Engineer: The target is a DUF1642 domain-containing protein from an unclassified Enterococcus, and the binder is a three-helix miniprotein. The target surface it covers is a greasy patch on helices, with acidic residues around it. Here are the starting sequences.
Target: MNKQELIEKIEARNVCDLAVSDSFKNGFNTMKGIAVDLASELDEPVKPEVTQFVADWYEQHKDILDYSIWEACVNSIADYDDLEGTTGNEFYDWLINAGGKDGEHERITLLVHMKDGYTVKEPKWVVKFEDAGCEFYFTWWSNIYKTNDNPLSPDGHTDKTDTTVFKFADKAKAEAVAVLVEGSVEEV
Starting binder: SEEEEEEIYELAKNLLESMIKRGLTDVEKAIIFLEVVKSADFLTKEQIKQFARSVKELFEEYRRRQ

The predicted pose of the binder on its target:
């Protein structure tokens, strides 16, 4: 039940003017006003941000989800090897390997609410490399090293989440940089 | 083995009948089904698939009779 539906149900509660005292009627209307005010203070859920493969699975099965979420889950496991491509296997792993004890509850709740709107997380890529035995995340090419004959020298930051870490939108470009710095690509 | 297949079918049947008898919502059935699959680390992937297929077929038969 969403916020507007709750408010509508509260506002539909009325007393018969002729069946109760003015004092009771005033108290009831005061309580009703308080309940509406509290319901209005409920935050609307932020639209969930999901990965592309969750969105793909949802769009493929959304007609069934309106009738039976559990049948969609059963079918996904019963037929996962029969799904085209790798999307079914990724969804199976996502669904079953939910973190923590309540992870699958959260994932089922997410799927039930995707009909109200969602956004797709666009993947970004970072490049990890090693220098002097330490791991760094590629930020850009060094300007200081240009005094030598080596034209490509990476700078990096040890904190993957630092704002200076360069985030590639194109995995192929991240892979190319990873080759040049003898590193690896990680999704963020 | 044929004996393991029968045990998996009986597990699916017992789970489904219990969930229907208790009148669980579709969300509750989904969560319980996934918890059972997740806890079945002693089963192979093919046996888990057989279990899910048995639940699917048994429920489709239940719906036809309603």
């Amino acid at each position: 039940m969403n916020k507007q539906e709750l408010i509508e149900k509260i506002e539909a509660r009325n007393v018969c003017d002729l069946a109760v005292s003015d004092s009771f009627k005033n108290g009831f209307n005061t309580m009703k006003g308080i309940a509406v005010d509290l319901a209005s203070e409920l935050d609307e859920p932020v639209k969930p941000e999901v990965t592309q493969f969750v969105a793909d699975w949802y769009e493929q099965h959304k007609d069934i989800l309106d009738y039976s979420i559990w049948e969609a889950c059963v079918n996904s496991i019963a037929d996962y090897d029969d799904l085209e491509g790798t999307t079914g296997n990724e969804f199976y792993d996502w669904l079953i390997n939910a973190g923590g004890k309540d992870g699958e509850h959260e994932r089922i709740t997410l799927l039930v609410h995707m009909k109200d709107g969602y956004t797709v997380k666009e993947p970004k890529w970072v490049v990890k490399f090693e220098d002097a035995g330490c791991e760094f995340y590629f930020t850009w090419w060094s300007n200081i090293y240009k005094t030598n004959d080596n034209p490509l020298s990476p700078d990096g930051h040890t904190d993957k989440t630092d704002t200076t870490v360069f985030k590639f939108a194109d995995k192929a470009k991240a892979e190319a940089v990873a080759v040049l710095v003898e590193g690896s690509v990680e999704e963020v | 083995s044929e004996e393991e297949e029968e045990e998996i079918y009986e597990l699916a049947k017992n789970l489904l009948e219990s969930m229907i008898k208790r009148g669980l919502t579709d969300v509750e059935k989904a969560i319980i089904f996934l918890e059972v699959v997740k806890s079945a680390d002693f089963l192979t992937k093919e046996q888990i698939k057989q279990f899910a297929r048995s639940v699917k077929e048994l429920f489709e038969e239940y719906r036809r009779r309603q």
What holds them together at the outset?

Analyst: Structures and binding effects here are all computed, read from predicted complexes and never measured. In the starting model, binder helix 2 lies over the greasy patch: A30 on the target's W70 and I108, F33 on V74 and I77, L34 on L95, E104 and I108. Binder helix 3 adds A52 on I77 and A78, and its lysines and arginines pair with the target's acids, such as D79, D81 and E71.

Engineer: First candidate: K38L+R53Y, on binder helices 2 and 3. Would you call the result a stronger or weaker binder?

Analyst: Neither; it is predicted to be comparable, so the start remains the best design so far. K38 had a salt bridge with the target's E104 and a hydrogen bond to the backbone of G100; L38 instead lies against L95, I96 and E104. R53 had salt bridges with D79 and D82, while Y53 only grazes A78. Perhaps the new greasy contact at 38 offsets the lost charge pairs.

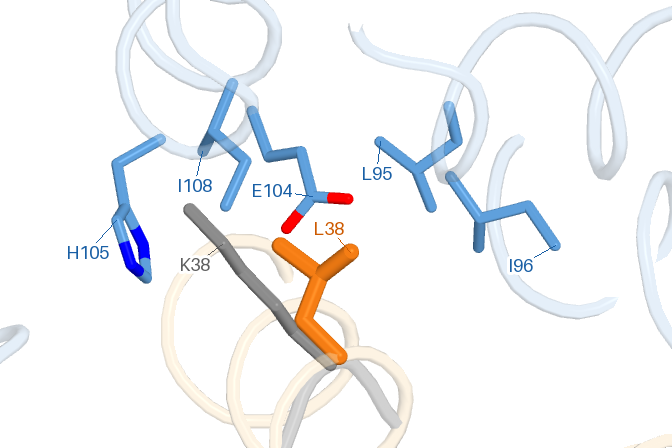
Close-up of K38L with the target's L95, I96, E104, H105 and I108; the old side chain is gray, the new one orange and the target's residues blue. These views use one predicted model apiece and draw its polar contacts as dashes; the text counts only contacts that most of the models share.

Engineer: Next, D26W+K45F+A52L, one change on helix 2 and two on helix 3. How does that alter affinity for the target?

Analyst: It probably lowers it, by a large predicted margin, and the start stays in place. D26 had rested on the target's W70, K45 had lightly met Y80, and A52 had sat on I77 and A78. The model finds no dependable placement for the candidate, so there are no new contacts to compare. All three side chains grow, and crowding is a plausible cause, though the trio can't be separated.

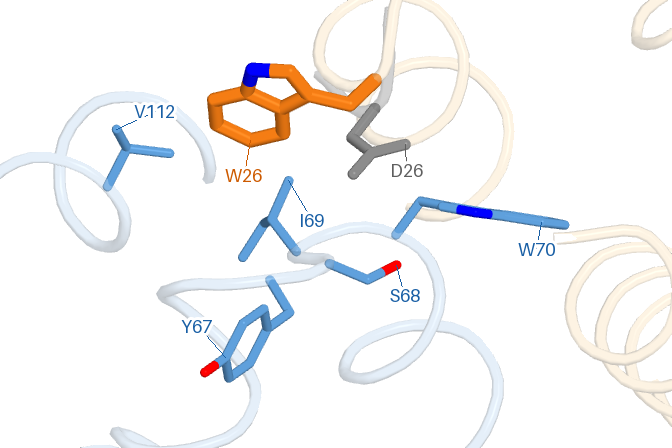
Close-up of D26W with the target's Y67, S68, I69, W70 and V112.

Engineer: What's the likely effect of I31M+L34F+E46Q, the first two on helix 2 and the third on helix 3?

Analyst: Likely a plain gain in predicted binding, so all three changes are carried forward. M31 keeps I31's contact with the target's H105 and adds I108. F34 gives up E104 and I108 but now meets C73 and I77 as well as L95. E46 had sat near D81, like charge beside like; Q46 has no steady contact. A larger greasy side chain at 34 may suit this patch, but the gain belongs to the set.

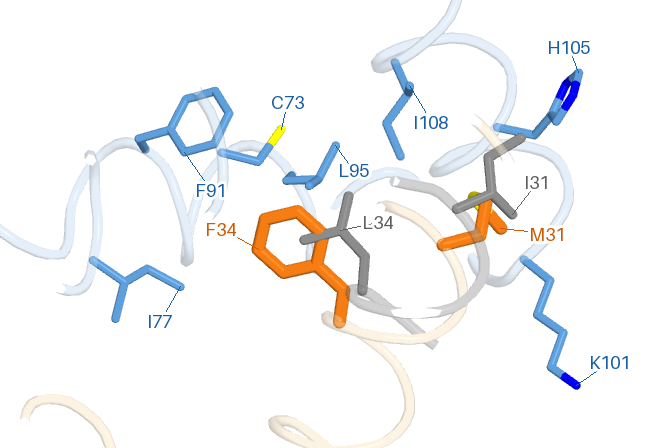
Close-up of L34F and I31M with the target's C73, I77, F91, L95, K101, H105 and I108.

Engineer: Quick check on D26P+R63Y, at the start of helix 2 and late in helix 3: gain, loss or wash?

Analyst: Gain, a plain one by prediction, and both changes stay. D26 had touched the target's S68 and W70; P26 lies against D66. Nearby, binder V27 picks up D66 and V112. R63 gives up its salt bridge with E71, and Y63 finds no steady partner, so that change has no visible contact in its favor. Removing a negative charge close to acidic D66 may help, though the pair was only judged together.

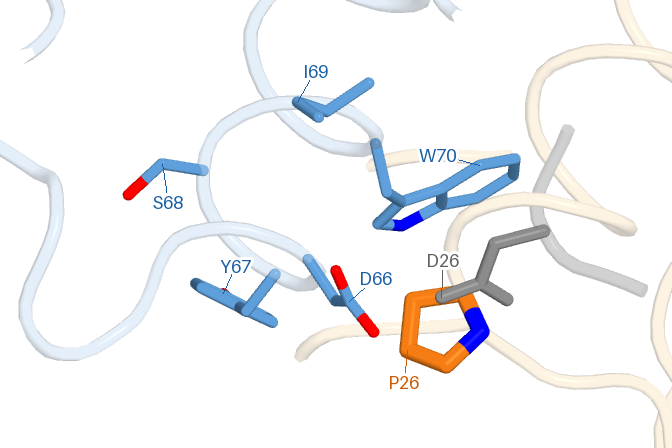
Close-up of D26P with the target's D66, Y67, S68, I69 and W70.

Engineer: Could K29V+F33Y+K45N, two on helix 2 and one on helix 3, weaken the interaction?

Analyst: Yes, it likely weakens it, and severely; the best design so far is kept. F33 had been buried against the target's W70, C73, V74 and I77, K29 had lain on W70, and K45 on D82. With the changes, no trustworthy docking emerges. Tyrosine would bring a polar hydroxyl into F33's greasy surroundings, one possible reason among three changes.

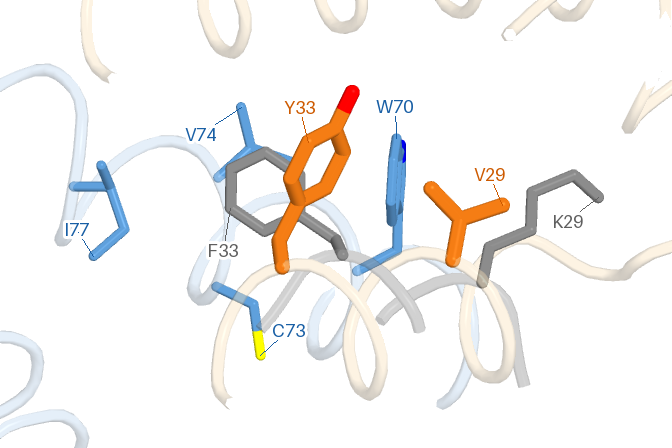
Close-up of F33Y and K29V with the target's W70, C73, V74 and I77.

Engineer: Had the binder carried A52M alone, on helix 3, would it have held on more firmly?

Analyst: No, far less firmly, according to the predictions, so A52 stays. That alanine sits directly on the target's I77 and A78, and with methionine the predicted complex loses any reliable arrangement. This is a single change, so the loss is its own. The likely reason is size: methionine is much larger than alanine.

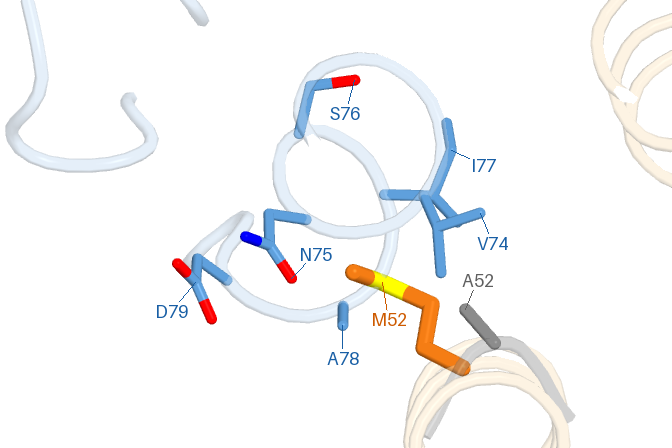
Close-up of A52M with the target's V74, N75, S76, I77, A78 and D79.

Engineer: Now K29L+K49L+K56M, three lysines replaced by greasy residues, one on helix 2 and two on helix 3. Stronger or weaker?

Analyst: Weaker, by a wide predicted margin, and none is kept. K49 had hydrogen-bonded to the backbone of the target's Y80, K56 to N75, and K29 had lain on W70. The candidate has no credible pose to inspect. Neither leucine nor methionine can replace those hydrogen bonds, which may explain the loss, but the share of each change is unknown.

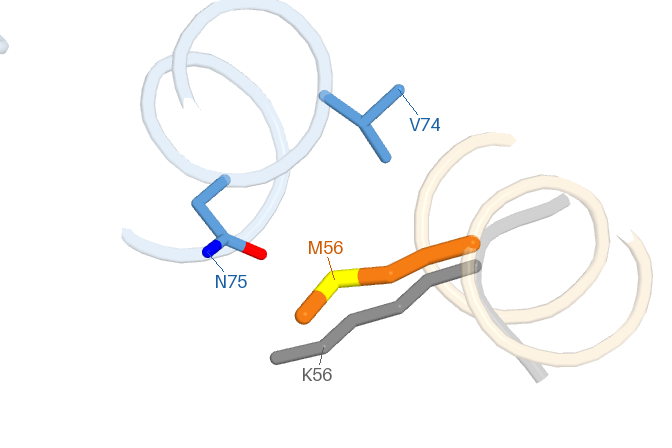
Close-up of K56M with the target's V74 and N75.

Engineer: How would V27A+F34A, both on helix 2, change affinity?

Analyst: They probably lower it a great deal, so the best design so far is unchanged. V27 had covered the target's D66 and V112; F34 had reached C73, I77, I96, E104 and I108. After trimming, the model can't place the binder with confidence. Both changes remove greasy surface, a likely reason for the predicted loss, though they weren't tested apart.

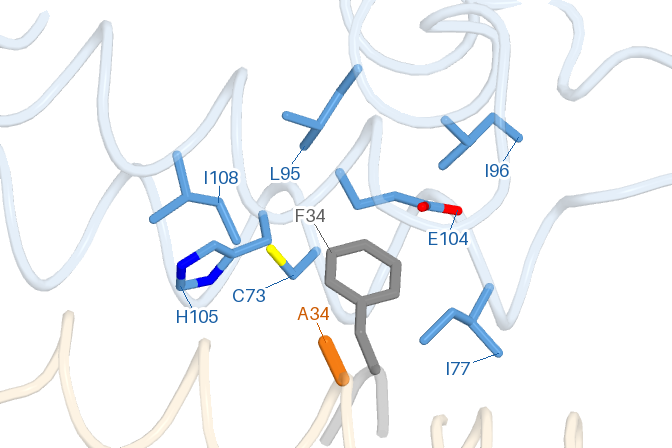
Close-up of F34A with the target's C73, I77, L95, I96, E104, H105 and I108.

Engineer: What's the likely effect of A52K, again a single change?

Analyst: Likely a large loss in predicted binding, so alanine remains. Its seat on the target's I77 and A78 is the same as before, and once more no firm pose results. Lysine is both long and charged, a poor match for a small spot beside greasy residues.

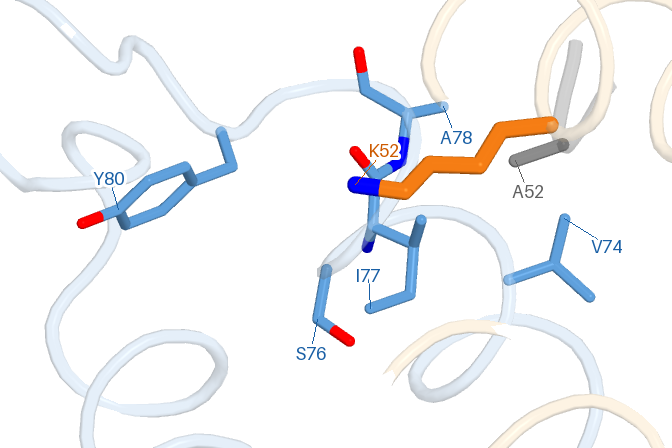
Close-up of A52K with the target's V74, S76, I77, A78 and Y80.

Engineer: P26Y+A30Y+E35Y puts three tyrosines along helix 2. Gain, loss or wash?

Analyst: Loss, and the prediction makes it a heavy one; all three are dropped. P26 had touched the target's D66, A30 had nestled on W70 and C73, and E35 had hydrogen-bonded to H105 despite sitting near acidic D102. The tyrosine version has no settled interface. Bulk is the simplest suspect, especially in place of small A30, but the trial can't say which tyrosine matters.

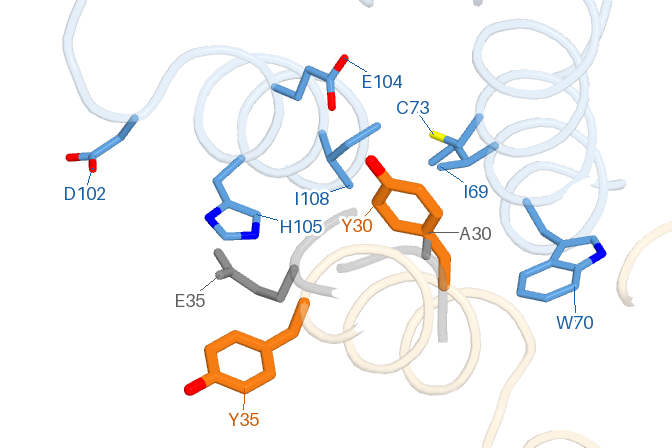
Close-up of A30Y and E35Y with the target's I69, W70, C73, D102, E104, H105 and I108.

Engineer: Could F34E+A52S+F59M, one on helix 2 and two on helix 3, weaken the interaction?

Analyst: Yes, very likely and strongly, so the best design so far holds. F34 had filled the greasy area around the target's C73, I77 and I108, also touching E104; A52 had sat on I77 and A78, and F59 on Y67 and W70. The predicted docking falls apart. A negative charge at 34, among greasy residues and near E104, looks unfavorable, yet the other two changes may contribute.

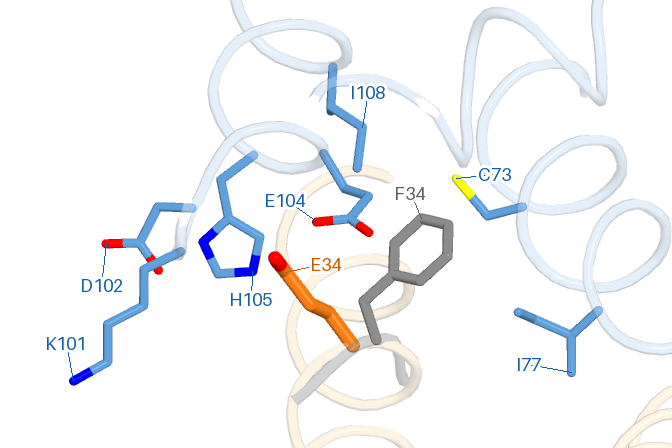
Close-up of F34E with the target's C73, I77, K101, D102, E104, H105 and I108.

Engineer: Had E35D been made on its own, on helix 2, would the binder have held on more firmly?

Analyst: Yes, more firmly, with a plain predicted gain, and D35 joins the best design so far. The hydrogen bond to the target's H105 survives, while E35's packing on H105 and its close approach to D102 both disappear. Binder K38 also regains a hydrogen bond to the backbone of G100. The shorter acid may ease repulsion from D102.

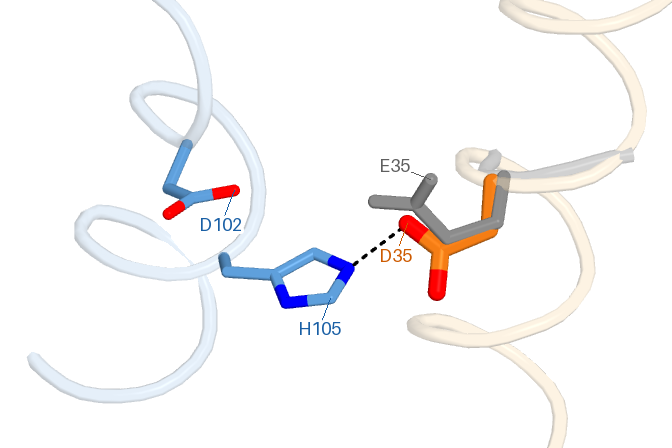
Close-up of E35D with the target's D102 and H105.

Engineer: A30G, also alone and on helix 2: stronger or weaker?

Analyst: Neither; the prediction is comparable to before, so A30 stays for now. The alanine had packed on the target's W70 and C73, and the glycine has only faint contact with them and I108. The methyl group lost is small, which fits the small effect.

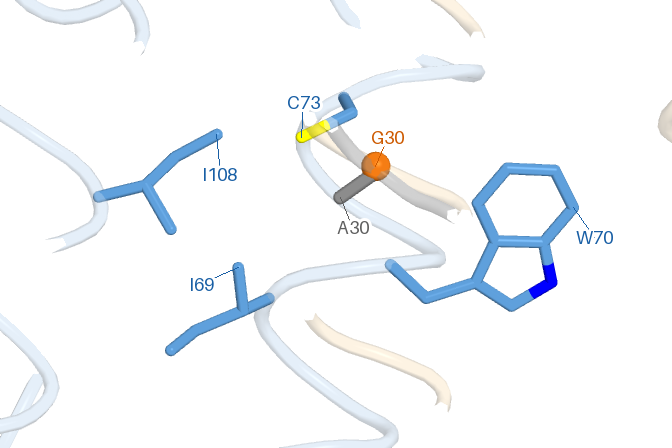
Close-up of A30G with the target's I69, W70, C73 and I108.

Engineer: How does D35E+K38M+F59H, two on helix 2 and one on helix 3, change affinity?

Analyst: It probably leaves it unchanged, so none is adopted. E35 again packs on the target's H105 and sits near D102, without the hydrogen bond. M38 keeps contact with E104 but loses the salt bridge and the hydrogen bonds to the backbones of G100 and K101. H59 stays on W70, adding a hydrogen bond to it, and leaves Y67. Gains and losses may cancel; the contacts don't show how.

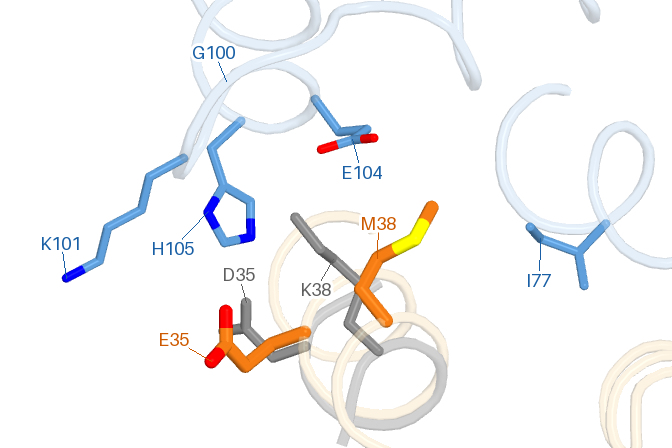
Close-up of K38M and D35E with the target's I77, G100, K101, E104 and H105.

Engineer: What's the likely effect of K29M+A30G+T44N, two on helix 2 and one in a loop?

Analyst: Likely a plain gain in predicted binding, so all three are carried forward. M29 still lies on the target's W70, G30 makes only light contact there, and position 44 touches nothing steadily before or after. Elsewhere, P26 reaches Y67 and K49 forms a salt bridge with D82. A greasy methionine may suit W70, but the contacts don't settle the cause.

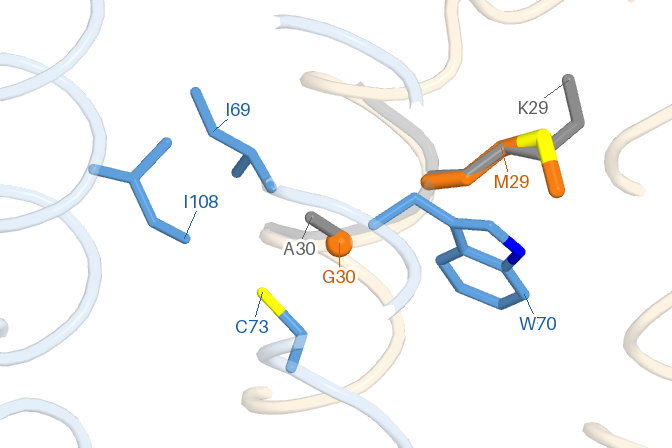
Close-up of A30G and K29M with the target's I69, W70, C73 and I108.

Engineer: P26K by itself, at the start of helix 2: gain, loss or wash?

Analyst: Wash, on the predictions, so P26 remains. Lysine touches the same target residues as proline, D66 and Y67. Its positive charge should suit D66, but F33 loses W70 and K49 loses its salt bridge with D82, which may offset that.

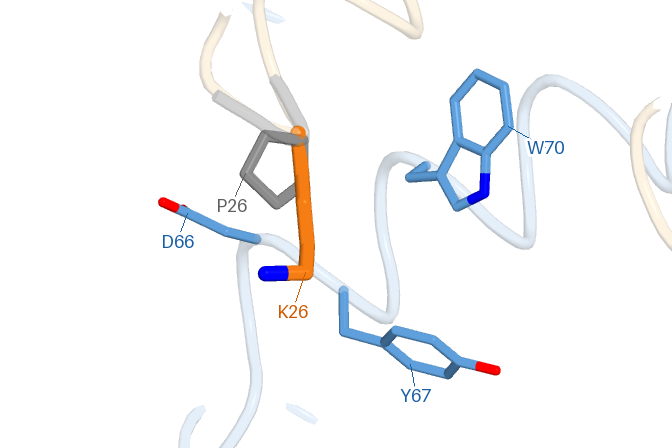
Close-up of P26K with the target's D66, Y67 and W70.

Engineer: Could F34L+V55I, on helices 2 and 3, weaken the interaction?

Analyst: Unlikely; predicted binding should stay similar, and the best design so far stands. L34 keeps the target's C73, I77 and E104 but drops L95, I96 and I108. I55 holds V55's contact with W70 and adds V74. Both swaps exchange one greasy residue for another, which may be why little changes.

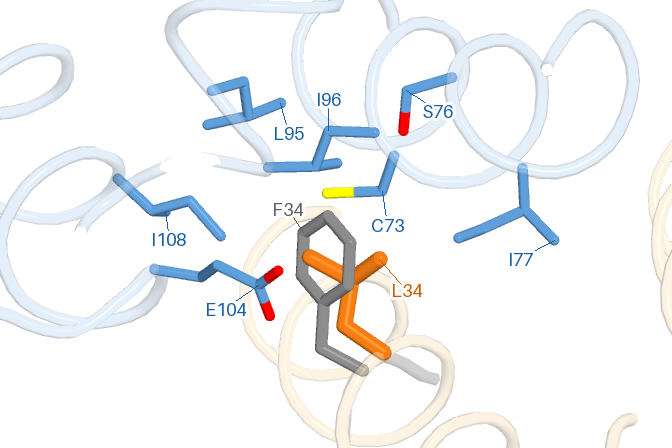
Close-up of F34L with the target's C73, S76, I77, L95, I96, E104 and I108.

Engineer: Had M31T+F33D+D35S been made, all on helix 2, would the grip be firmer?

Analyst: No, far less firm by prediction, and all three are rejected. M31 had packed on the target's H105 and I108, with its backbone hydrogen-bonded to H105; F33 had covered W70, C73, V74 and I77; D35 had hydrogen-bonded to H105. No convincing pose remains. A charged aspartate in F33's greasy site is a likely contributor, not a proven sole cause.

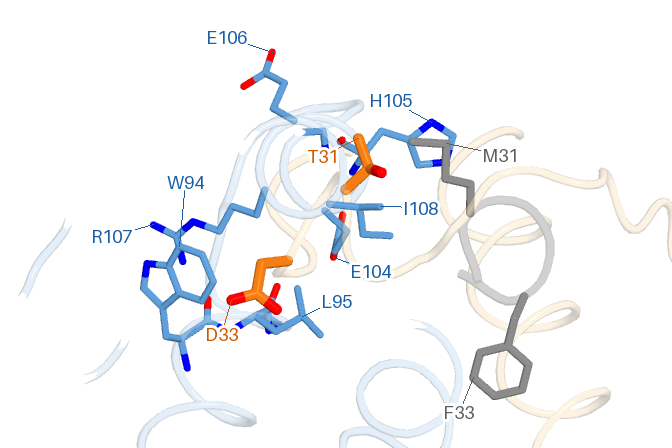
Close-up of F33D and M31T with the target's W94, L95, I96, E104, H105, E106, R107, I108 and T109.

Engineer: Which design finishes as the overall best?

Analyst: The one that took in K29M+A30G+T44N, on top of I31M+L34F+E46Q, D26P+R63Y and E35D. It is predicted to bind far better than the start, though whether it really binds is unknown.
Final binder: SEEEEEEIYELAKNLLESMIKRGLTPVEMGMIFFDVVKSADFLNKQQIKQFARSVKELFEEYYRRQ

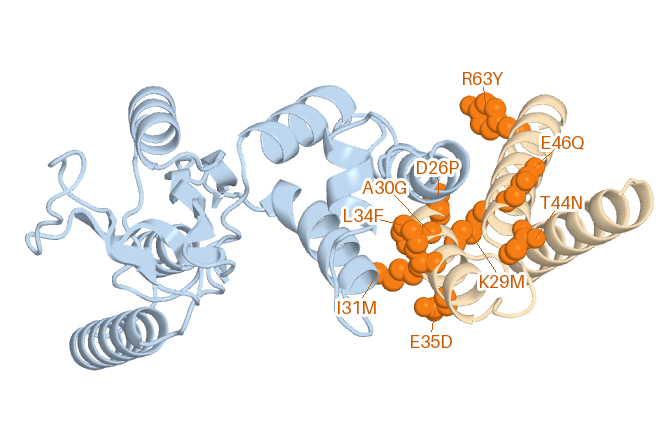
The whole final complex, with the target pale blue, the binder pale orange and the side chains that differ from the start as orange spheres.

Engineer: So what does this target want from a binder?

Analyst: The predictions favor a greasy helix 2 over the target's W70, C73, I77 and I108. Keep phenylalanine at 33; tyrosine and aspartate appeared only in failing sets. At 34, use a large greasy residue: phenylalanine and leucine both serve, while alanine and glutamate came with heavy losses. Methionine at 29 and 31 belongs to winning sets, without individual proof.

Position 52 has the clearest rule: keep alanine against I77 and A78. Methionine and lysine each fail alone, and leucine and serine fail in company. Position 30 should also stay small, as alanine or glycine.

Around the edge, match the charges. Aspartate at 35 beats glutamate in the direct test, though glutamate returned without a net loss in a mixed set. Near D66, proline or lysine at 26 looks suitable. Lysines at 45, 49 and 56 are worth keeping beside D82, Y80 and N75, though their replacements were never tested singly. Lysine at 38 pairs with E104, yet leucine and methionine were tolerated in mixed sets. Above all, avoid bulk at 52 and charge at 33 or 34.